# Design review: a nanobody against an archaeal PRC-barrel protein

The starting design was a nanobody that sat across the strands of its target, an archaeal PRC-barrel domain-containing protein, using all three CDRs. Every structure and binding outcome here was computed, and none was measured in an assay.

Target: MTTIESKALLTRNVVSDRGTVIGKLVDLSLETRSGKITMLVVKPSNEVDVRLFKTNDFGEIYIPFNAVKAIKDVIIVNETGLPRA

Starting design: DVQLVESGGGLVQPGGSLRLSCAASGFTSNILTLGWFRQAPGKEREFIGAIGLVSGRKYYAVSEKGRFTISRDNSKNTLYLQMNSLRPEDTAVYYCAAERVSPSGSGPLSRYAYWGQGTLVTVSS

Folding the sequences together gives this model.
């Protein structure tokens, strides 16, 4: 996945496989040579206690791409794969 | 490895403006943001702000809003810091830094793994 394709994902909602609205995708990182997504940065929703997750200094959640289950009009993540603080 | 080279530092009078540049090259995977820090004599390095490489989102330290603007030229992989209304208290070595994505820690210093050598800004009459 290239940088251009990955930018199309920005602003999508991120939801868990248990129906929790995690938040909105605001940034991501890529592996330079492959273009593969490695990390998502998610602005949390009101449904999420950010203290349970690893964040930057601005309260945005880091979600490793290996937790992603599906990418559609929303991004679906495995709750069991989410990093805990 | 990421290579970061700052330029544009120098002597400027109070009330003046200065634009710093950071040439970034050699990007590896896991770089999320490019940022600016500064370190005045006898003080700890202080976060100024950062910009996301993919998103272009800008982050500023609360204390630095209003006088400093971060921007990036995507075509040249160059990060800029525009500094206006400079004061003697802004005298410092200014560093460009790259945030390595890691699900760890708090504080900007712990997340920034790559640093330039710095460029000196002196604000004096």
């Amino acid at each position: 996945m290239t940088t251009i394709e990955s930018k199309a994902l920005l602003t999508r909602n991120v939801v868990s496989d248990r129906g929790t609205v995690i938040g909105k995708l605001v940034d991501l990182s890529l592996e330079t040579r492959s273009g593969k997504i490695t990390m998502l940065v998610v602005k949390p929703s009101n449904e999420v206690d950010v203290r349970l997750f690893k964040t930057n200094d601005f309260g945005e959640i880091y979600i490793p791409f290996n937790a992603v289950k599906a990418i559609k009009d929303v991004i679906i993540v495995n709750e069991t794969g989410l990093p805990r603080a | 490895d990421v290579q970061l080279v700052e330029s544009g530092g120098g002597l400027v009078q109070p009330g003046g403006s200065l634009r710093l540049s950071c040439a970034a090259s050699g990007f590896t995977s896991n770089i999320l943001t490019l940022g600016w820090f500064r370190q005045a004599p006898g003080k700890e390095r202080e976060f100024i702000g950062a910009i996301g490489l993919v998103s272009g989102r800008k982050y500023y330290a609360v204390s630095e809003k209003g006088r400093f603007t971060i921007s990036r030229d995507n075509s040249k992989n160059t990060l800029y810091l525009q500094m206006n209304s400079l004061r003697p208290e802004d005298t410092a070595v200014y560093y460009c830094a790259a945030e390595r994505v890691s699900p760890s820690g708090s504080g900007p210093l712990s997340r920034y793994a790559y640093w330039g050598q710095g460029t000196l800004v002196t604000v004096s009459s």

Numbering runs sequentially along each chain. In CDR1, binder N30 made a backbone-to-backbone hydrogen bond with target L30, while binder L32 lay among target D27, L28, S29, V41 and Y62. In CDR2, binder V54 rested on target L28 and L30, and binder S55, R57 and Y59 engaged the target acids D27 and E60. CDR3 covered target M39 and Y62, and framework F47 met target F58.

## E99F

Binder E99 hydrogen-bonded to target Y62. The model suggested that E99F left affinity far lower than in the starting design. No reliable pose emerged; phenylalanine cannot replace that bond, and its bulk may have fitted poorly.

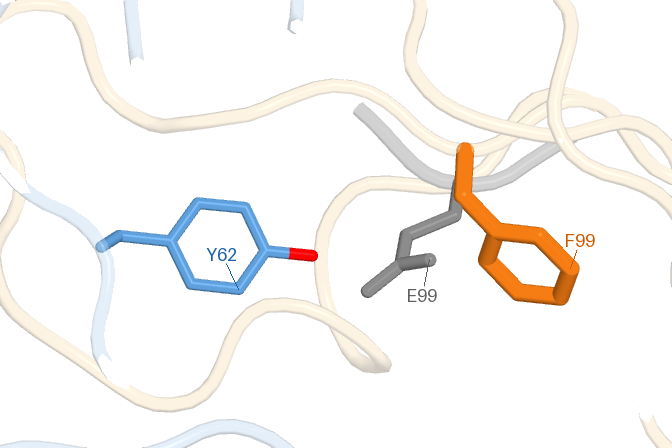
E99F beside target Y62, with the old side chain gray, the new one orange and the target blue. Each close-up shows one of several predicted models, with close polar atoms joined by dashes; the text follows the consensus of the predictions, so the two can differ.

## S106Y and L109T

Neither CDR3 residue touched the target consistently. Carrying S106Y and L109T, the binder improved in predicted binding and became the current lead. Binder Y106 lay against target K54, T55 and Y62, while binder T109 made no lasting contact. The ring's added surface was the likelier cause, though the substitutions were not separated.

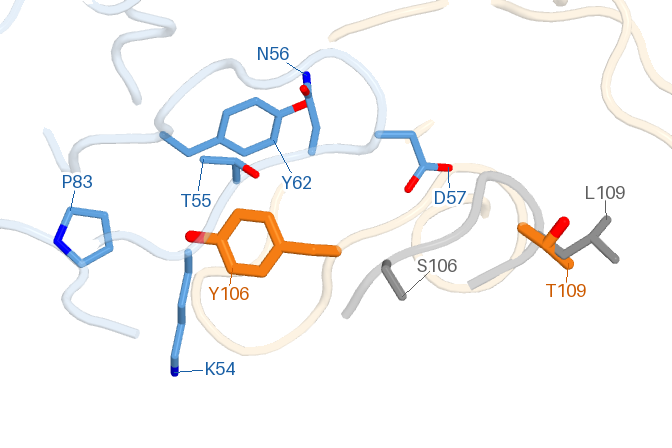
S106Y and L109T with target K54, T55, N56, D57, Y62 and P83.

## V54L, S55I and G107N

Binder V54 touched target L28 and L30, binder S55 hydrogen-bonded to target D27, and binder G107 grazed target D57. When V54L, S55I and G107N entered the current lead, predicted binding declined sharply. The mutant could not be placed with confidence. Removing the hydroxyl beside target D27 was one plausible cost.

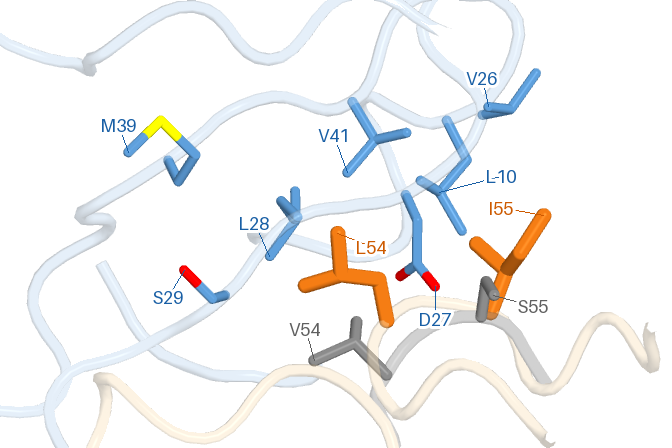
V54L and S55I overlaid on the earlier pose, near target V26, D27 and L28.

## S29H, R57M and R111M

Binder S29 brushed target L30 and T32, binder R57 touched target V26 and formed a salt bridge with E60, and binder R111 leaned on target Y62. Against the current lead, the S29H, R57M and R111M mutant was judged far worse in computed binding. It had no dependable pose, perhaps partly because methionine cannot keep the salt bridge.

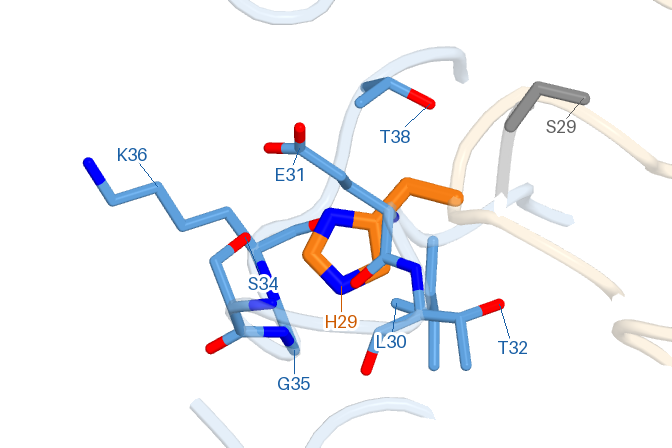
S29H overlaid on the earlier pose, near target L30, E31 and T32.

## V54I and R111E

Binder V54 sat on target L28 and L30, and binder R111 on target Y62. The V54I and R111E mutant behaved in the model as a severely compromised binder. Binder I54 kept both leucines and reached target K7, but binder E111 disengaged, and binder Y59 lost target E60. Charge reversal near an acidic target surface may have been responsible.

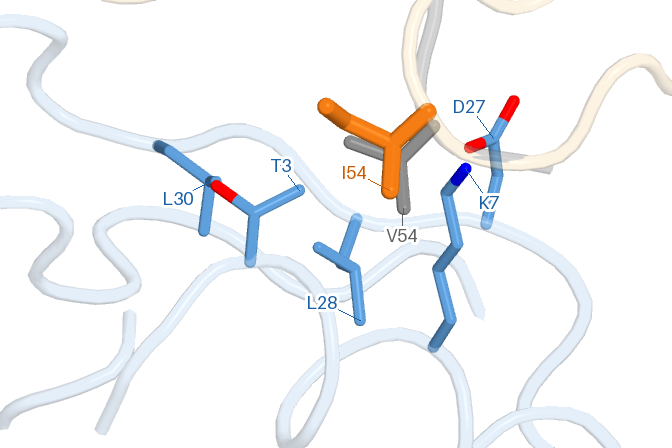
V54I with target T3, K7, D27, L28 and L30.

## V54S and Y106G

Binder V54 covered target L28 and L30, while binder Y106 met target K54, T55 and Y62. The model put affinity with V54S and Y106G far below that of the current lead. Binder S54 hydrogen-bonded to the backbone of target L28 but lost L30, and binder G106 only skimmed the surface. Both smaller residues probably gave up useful packing.

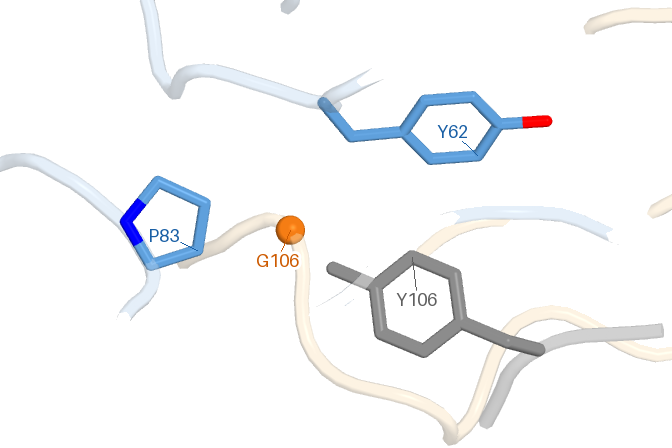
Y106G near target Y62 and P83, with the old binder overlaid on the new pose.

## R111N

Binder R111, in CDR3, rested against target Y62. Carrying R111N, the binder was about unchanged in predicted binding, and the current lead was kept. The asparagine found no steady partner, and contacts shifted elsewhere, suggesting that the arginine's packing was dispensable.

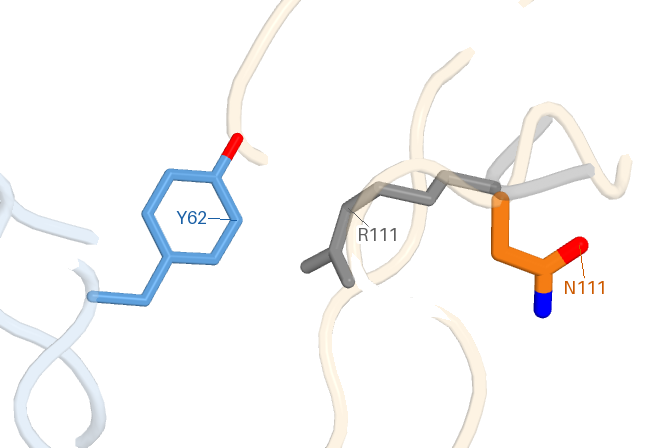
R111N beside target Y62.

## G52N

Binder G52, in CDR2, lay just within reach of target D27. When G52N was introduced, modelled binding fell steeply. No trustworthy pose was found. The position may have lacked room for a side chain, or needed glycine's backbone freedom.

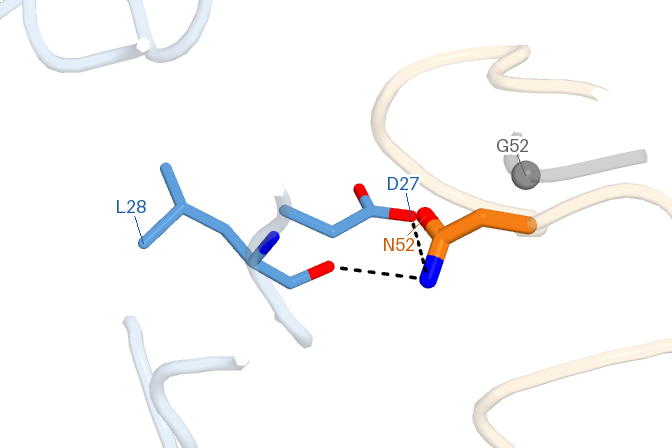
G52N with target D27 and L28.

## F27Y and V101Q

Binder F27 grazed target T32, and binder V101 contacted target M39 and Y62. Compared with the current lead, the F27Y and V101Q mutant was predicted to bind worse. Binder Y27 gained a hydrogen bond to target E31 and touched R33, but binder Q101 kept only target M39, and binder L32 lost target D27 and V41. Looser central packing probably outweighed the new bond.

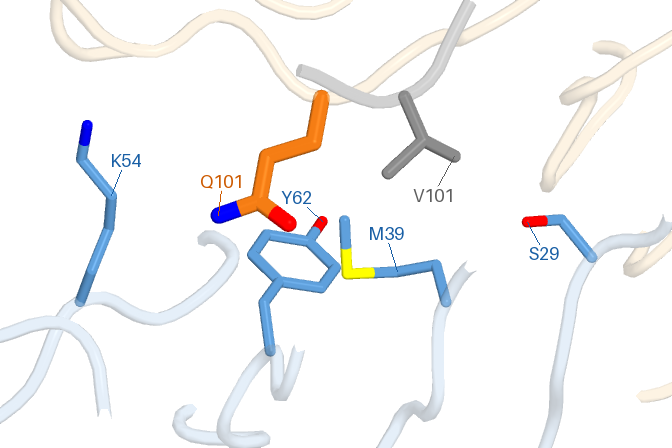
V101Q with target S29, M39, K54 and Y62.

## G52L, Y106G and S110E

Binder G52 brushed target D27, binder Y106 lay on target K54, T55 and Y62, and binder S110 had no regular partner. The G52L, Y106G and S110E mutant was modelled as a much weaker binder. It adopted a different pose, with binder L52 on target L28 and neither new CDR3 residue engaged. Added bulk in CDR2 and the missing ring could both have displaced it.

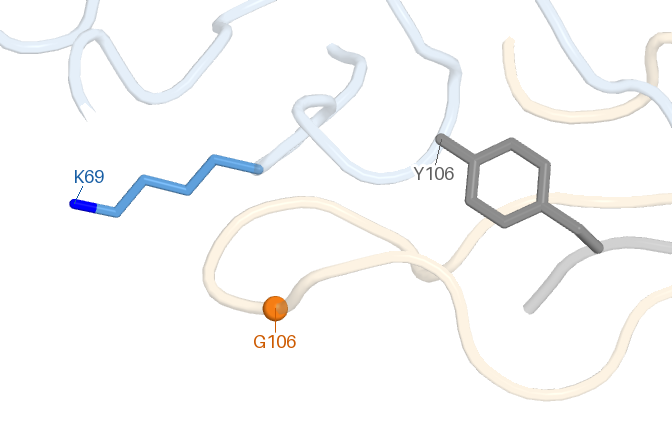
Y106G with target K69, the old binder overlaid on the new pose.

## S29G, Y59W and R111G

Binder S29 skimmed target L30 and T32, binder Y59 touched target F58 and hydrogen-bonded to E60, and binder R111 met target Y62. The model suggested that S29G, Y59W and R111G lowered affinity. Binder W59 retained target F58 but lost E60, the glycines made little or no contact, and framework F47 left target F58. Losing the tyrosine hydroxyl was a likely contributor.

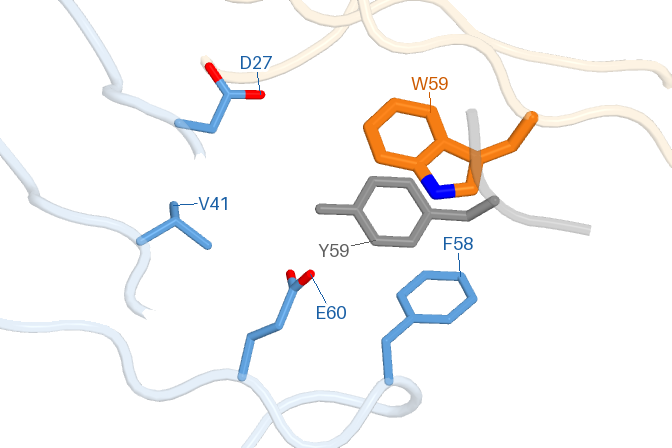
Y59W with target D27, V41, F58 and E60.

## L32I and V101I

Binder L32 nestled among target D27, L28, S29, V41 and Y62, and binder V101 touched target M39 and Y62. Carrying L32I and V101I, the binder was impaired in predicted binding. Binder I101 kept the same partners, whereas binder I32 held only target S29 and V41. Branching closer to the backbone apparently suited that site less well.

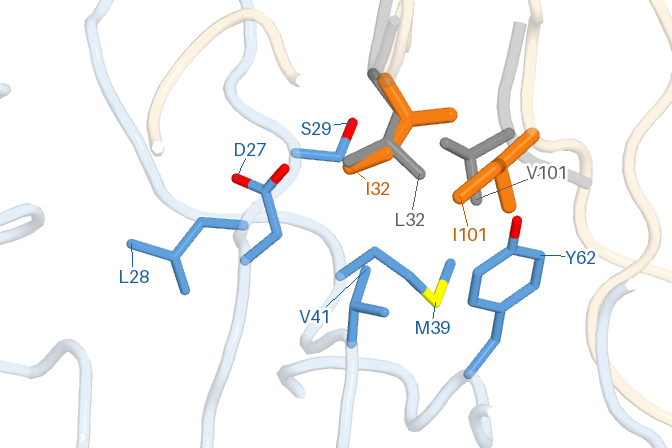
L32I and V101I with target D27, L28, S29, M39, V41 and Y62.

## G107P

Binder G107, in CDR3, made only glancing contact with target D57. When G107P was introduced, predicted binding improved, and the mutant became the current lead. The proline settled against target K54, Y62 and P83, although binder Y106 lost target T55. Its ring probably helped by adding nonpolar surface and stiffening the loop.

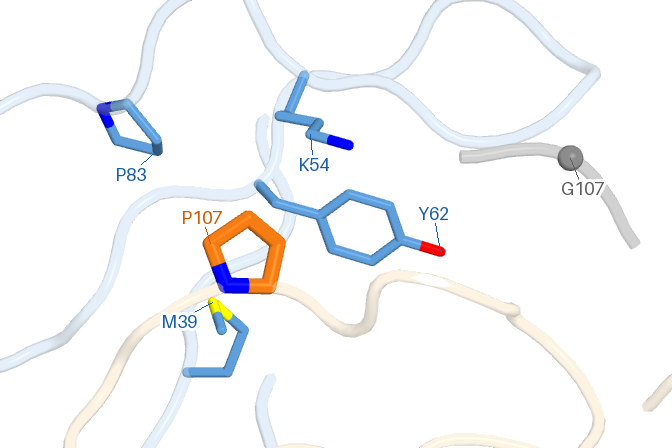
G107P with target M39, K54, Y62 and P83, the old binder overlaid on the new pose.

## L32I, S55P and Y59D

Binder L32 occupied its site around target V41, while binder S55 and Y59 hydrogen-bonded to target D27 and E60, respectively. Against the current lead, the L32I, S55P and Y59D mutant was judged far worse in modelled binding. No convincing pose remained. Proline cannot donate serine's hydrogen bonds, and aspartate may have repelled target E60.

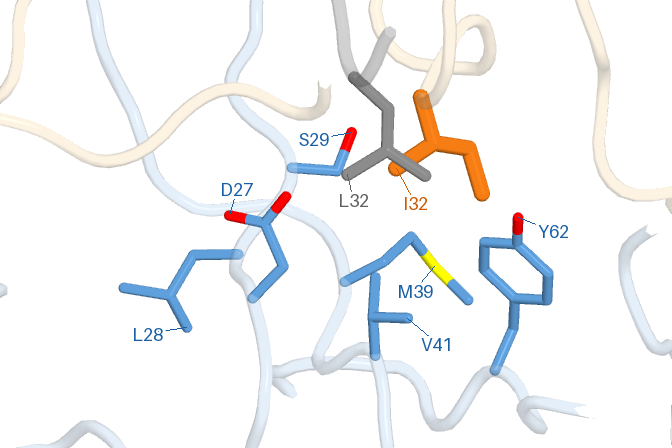
L32I with target D27, L28, S29, V41 and Y62.

## T28V, V54M and R111N

Binder T28 grazed target T32, and binder V54 touched target K7, L28 and L30. Binder R111 now contacted target N56, formed a salt bridge with D57 and hydrogen-bonded to Y62. The T28V, V54M and R111N mutant behaved as an improved binder in the model and became the current lead.

Binder M54 extended to target T3, binder V28 made a backbone hydrogen bond to target T32, and binder N111 had no steady contact. Binder Y106 gained hydrogen bonds to the backbone of target L82 and R84. Methionine's flexible reach was a plausible cause, since R111N alone had earlier been neutral, but V54M was not isolated.

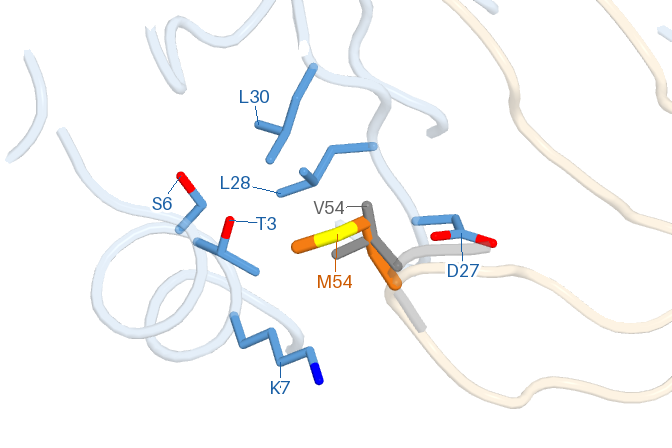
V54M with target T3, S6, K7, D27, L28 and L30.

## I31E, R57F and P107G

Binder I31 brushed target S29, binder R57 touched target V26 and paired with E60, and binder P107 rested on target K54. The model indicated far lower affinity with I31E, R57F and P107G. The pose was uncertain, but losing both the salt bridge and the proline's rigidity could explain the drop.

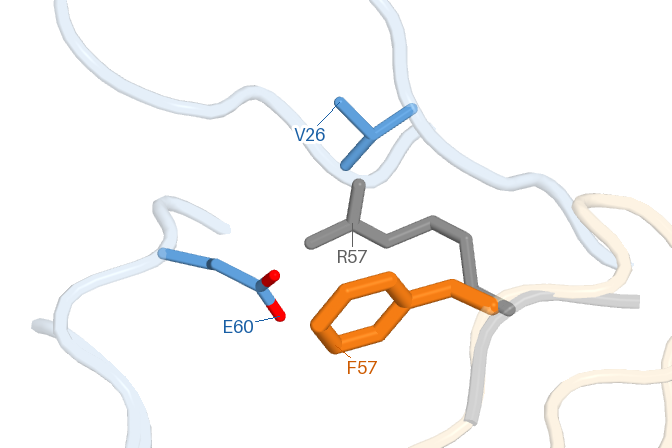
R57F overlaid on the earlier pose, with target V26 and E60.

## Y106W

Binder Y106 lay on target P83 and hydrogen-bonded to the backbone of target L82 and R84. Carrying Y106W, the binder was predicted to bind less well than the current lead. Tryptophan contacted target G81, L82 and P83 without those bonds, and binder R57 came near the like-charged target K43. A larger ring apparently could not make up for the lost hydrogen bonds.

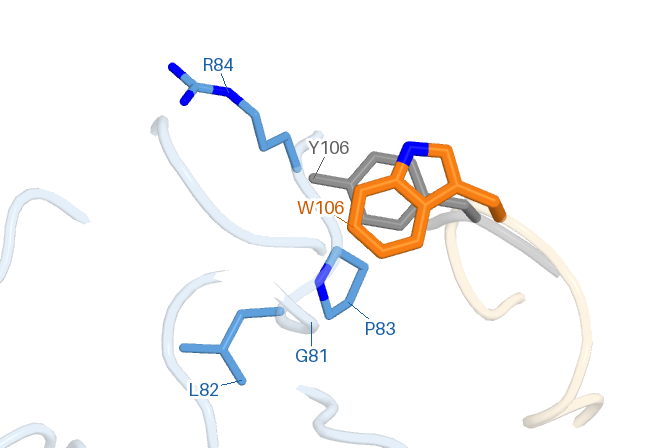
Y106W with target G81, L82, P83 and R84.

## T33S, M54V and Y106S

Binder T33 had no consistent contact, binder M54 spanned target T3, K7, L28 and L30, and binder Y106 held target L82 through R84. When T33S, M54V and Y106S were introduced, computed binding declined. Valine reached only the leucines, and neither serine engaged the target. Shortening the side chains at binder positions 54 and 106 was the probable cost.

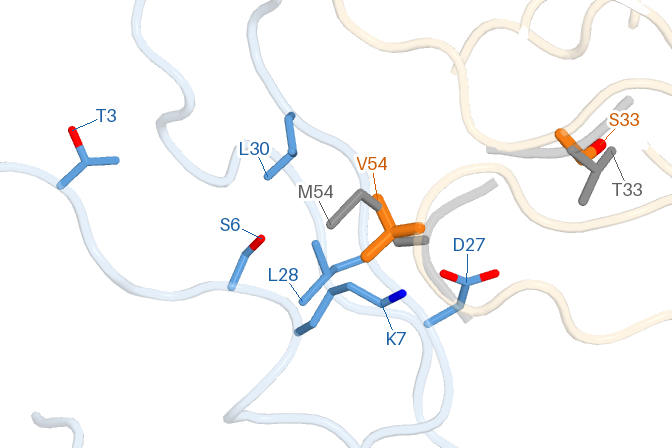
M54V and T33S with target T3, K7, L28 and L30.

## The final design

The best design carried T28V, V54M, S106Y, G107P, L109T and R111N. Its predicted binding was far better than that of the starting design, and its interface was modelled with confidence.

Final design: DVQLVESGGGLVQPGGSLRLSCAASGFVSNILTLGWFRQAPGKEREFIGAIGLMSGRKYYAVSEKGRFTISRDNSKNTLYLQMNSLRPEDTAVYYCAAERVSPSGYPPTSNYAYWGQGTLVTVSS

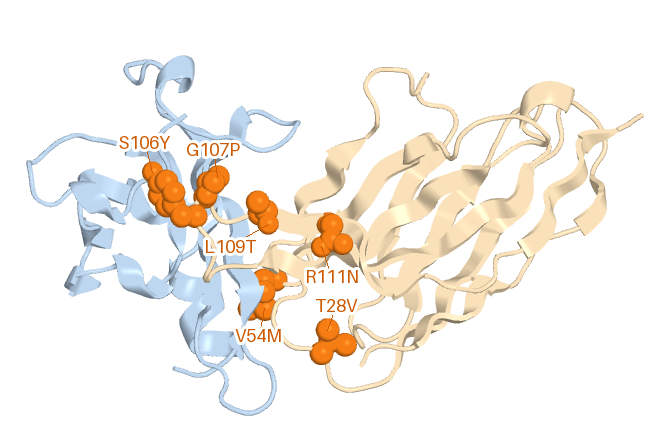
The final complex, with the target pale blue, the binder pale orange and side chains that differ from the start as orange spheres.

## What this target wants from a binder

The predictions favored a close fit across the target's strands, with binder N30 paired to the backbone of target L30, leucine at binder position 32, and a nonpolar residue at 101 against target M39. In CDR2 they favored glycine at 52 and partners for the target's acids: binder S55 for target D27, and binder R57 and Y59 for target E60. Methionine at binder position 54 suited the patch running from target L28 and L30 to the helix.

In CDR3, the predictions favored binder E99 hydrogen-bonded to target Y62, tyrosine at binder position 106 against the target's C-terminal backbone, and proline at 107. Binder position 111 tolerated asparagine and needed no contact.

Single substitutions argued against asparagine at binder position 52, phenylalanine at 99 and tryptophan at 106. Combined mutants, whose individual effects were less certain, argued against isoleucine at 32, small residues at 106, acids at 59 or 111, and removing the polar groups that faced target D27 and E60.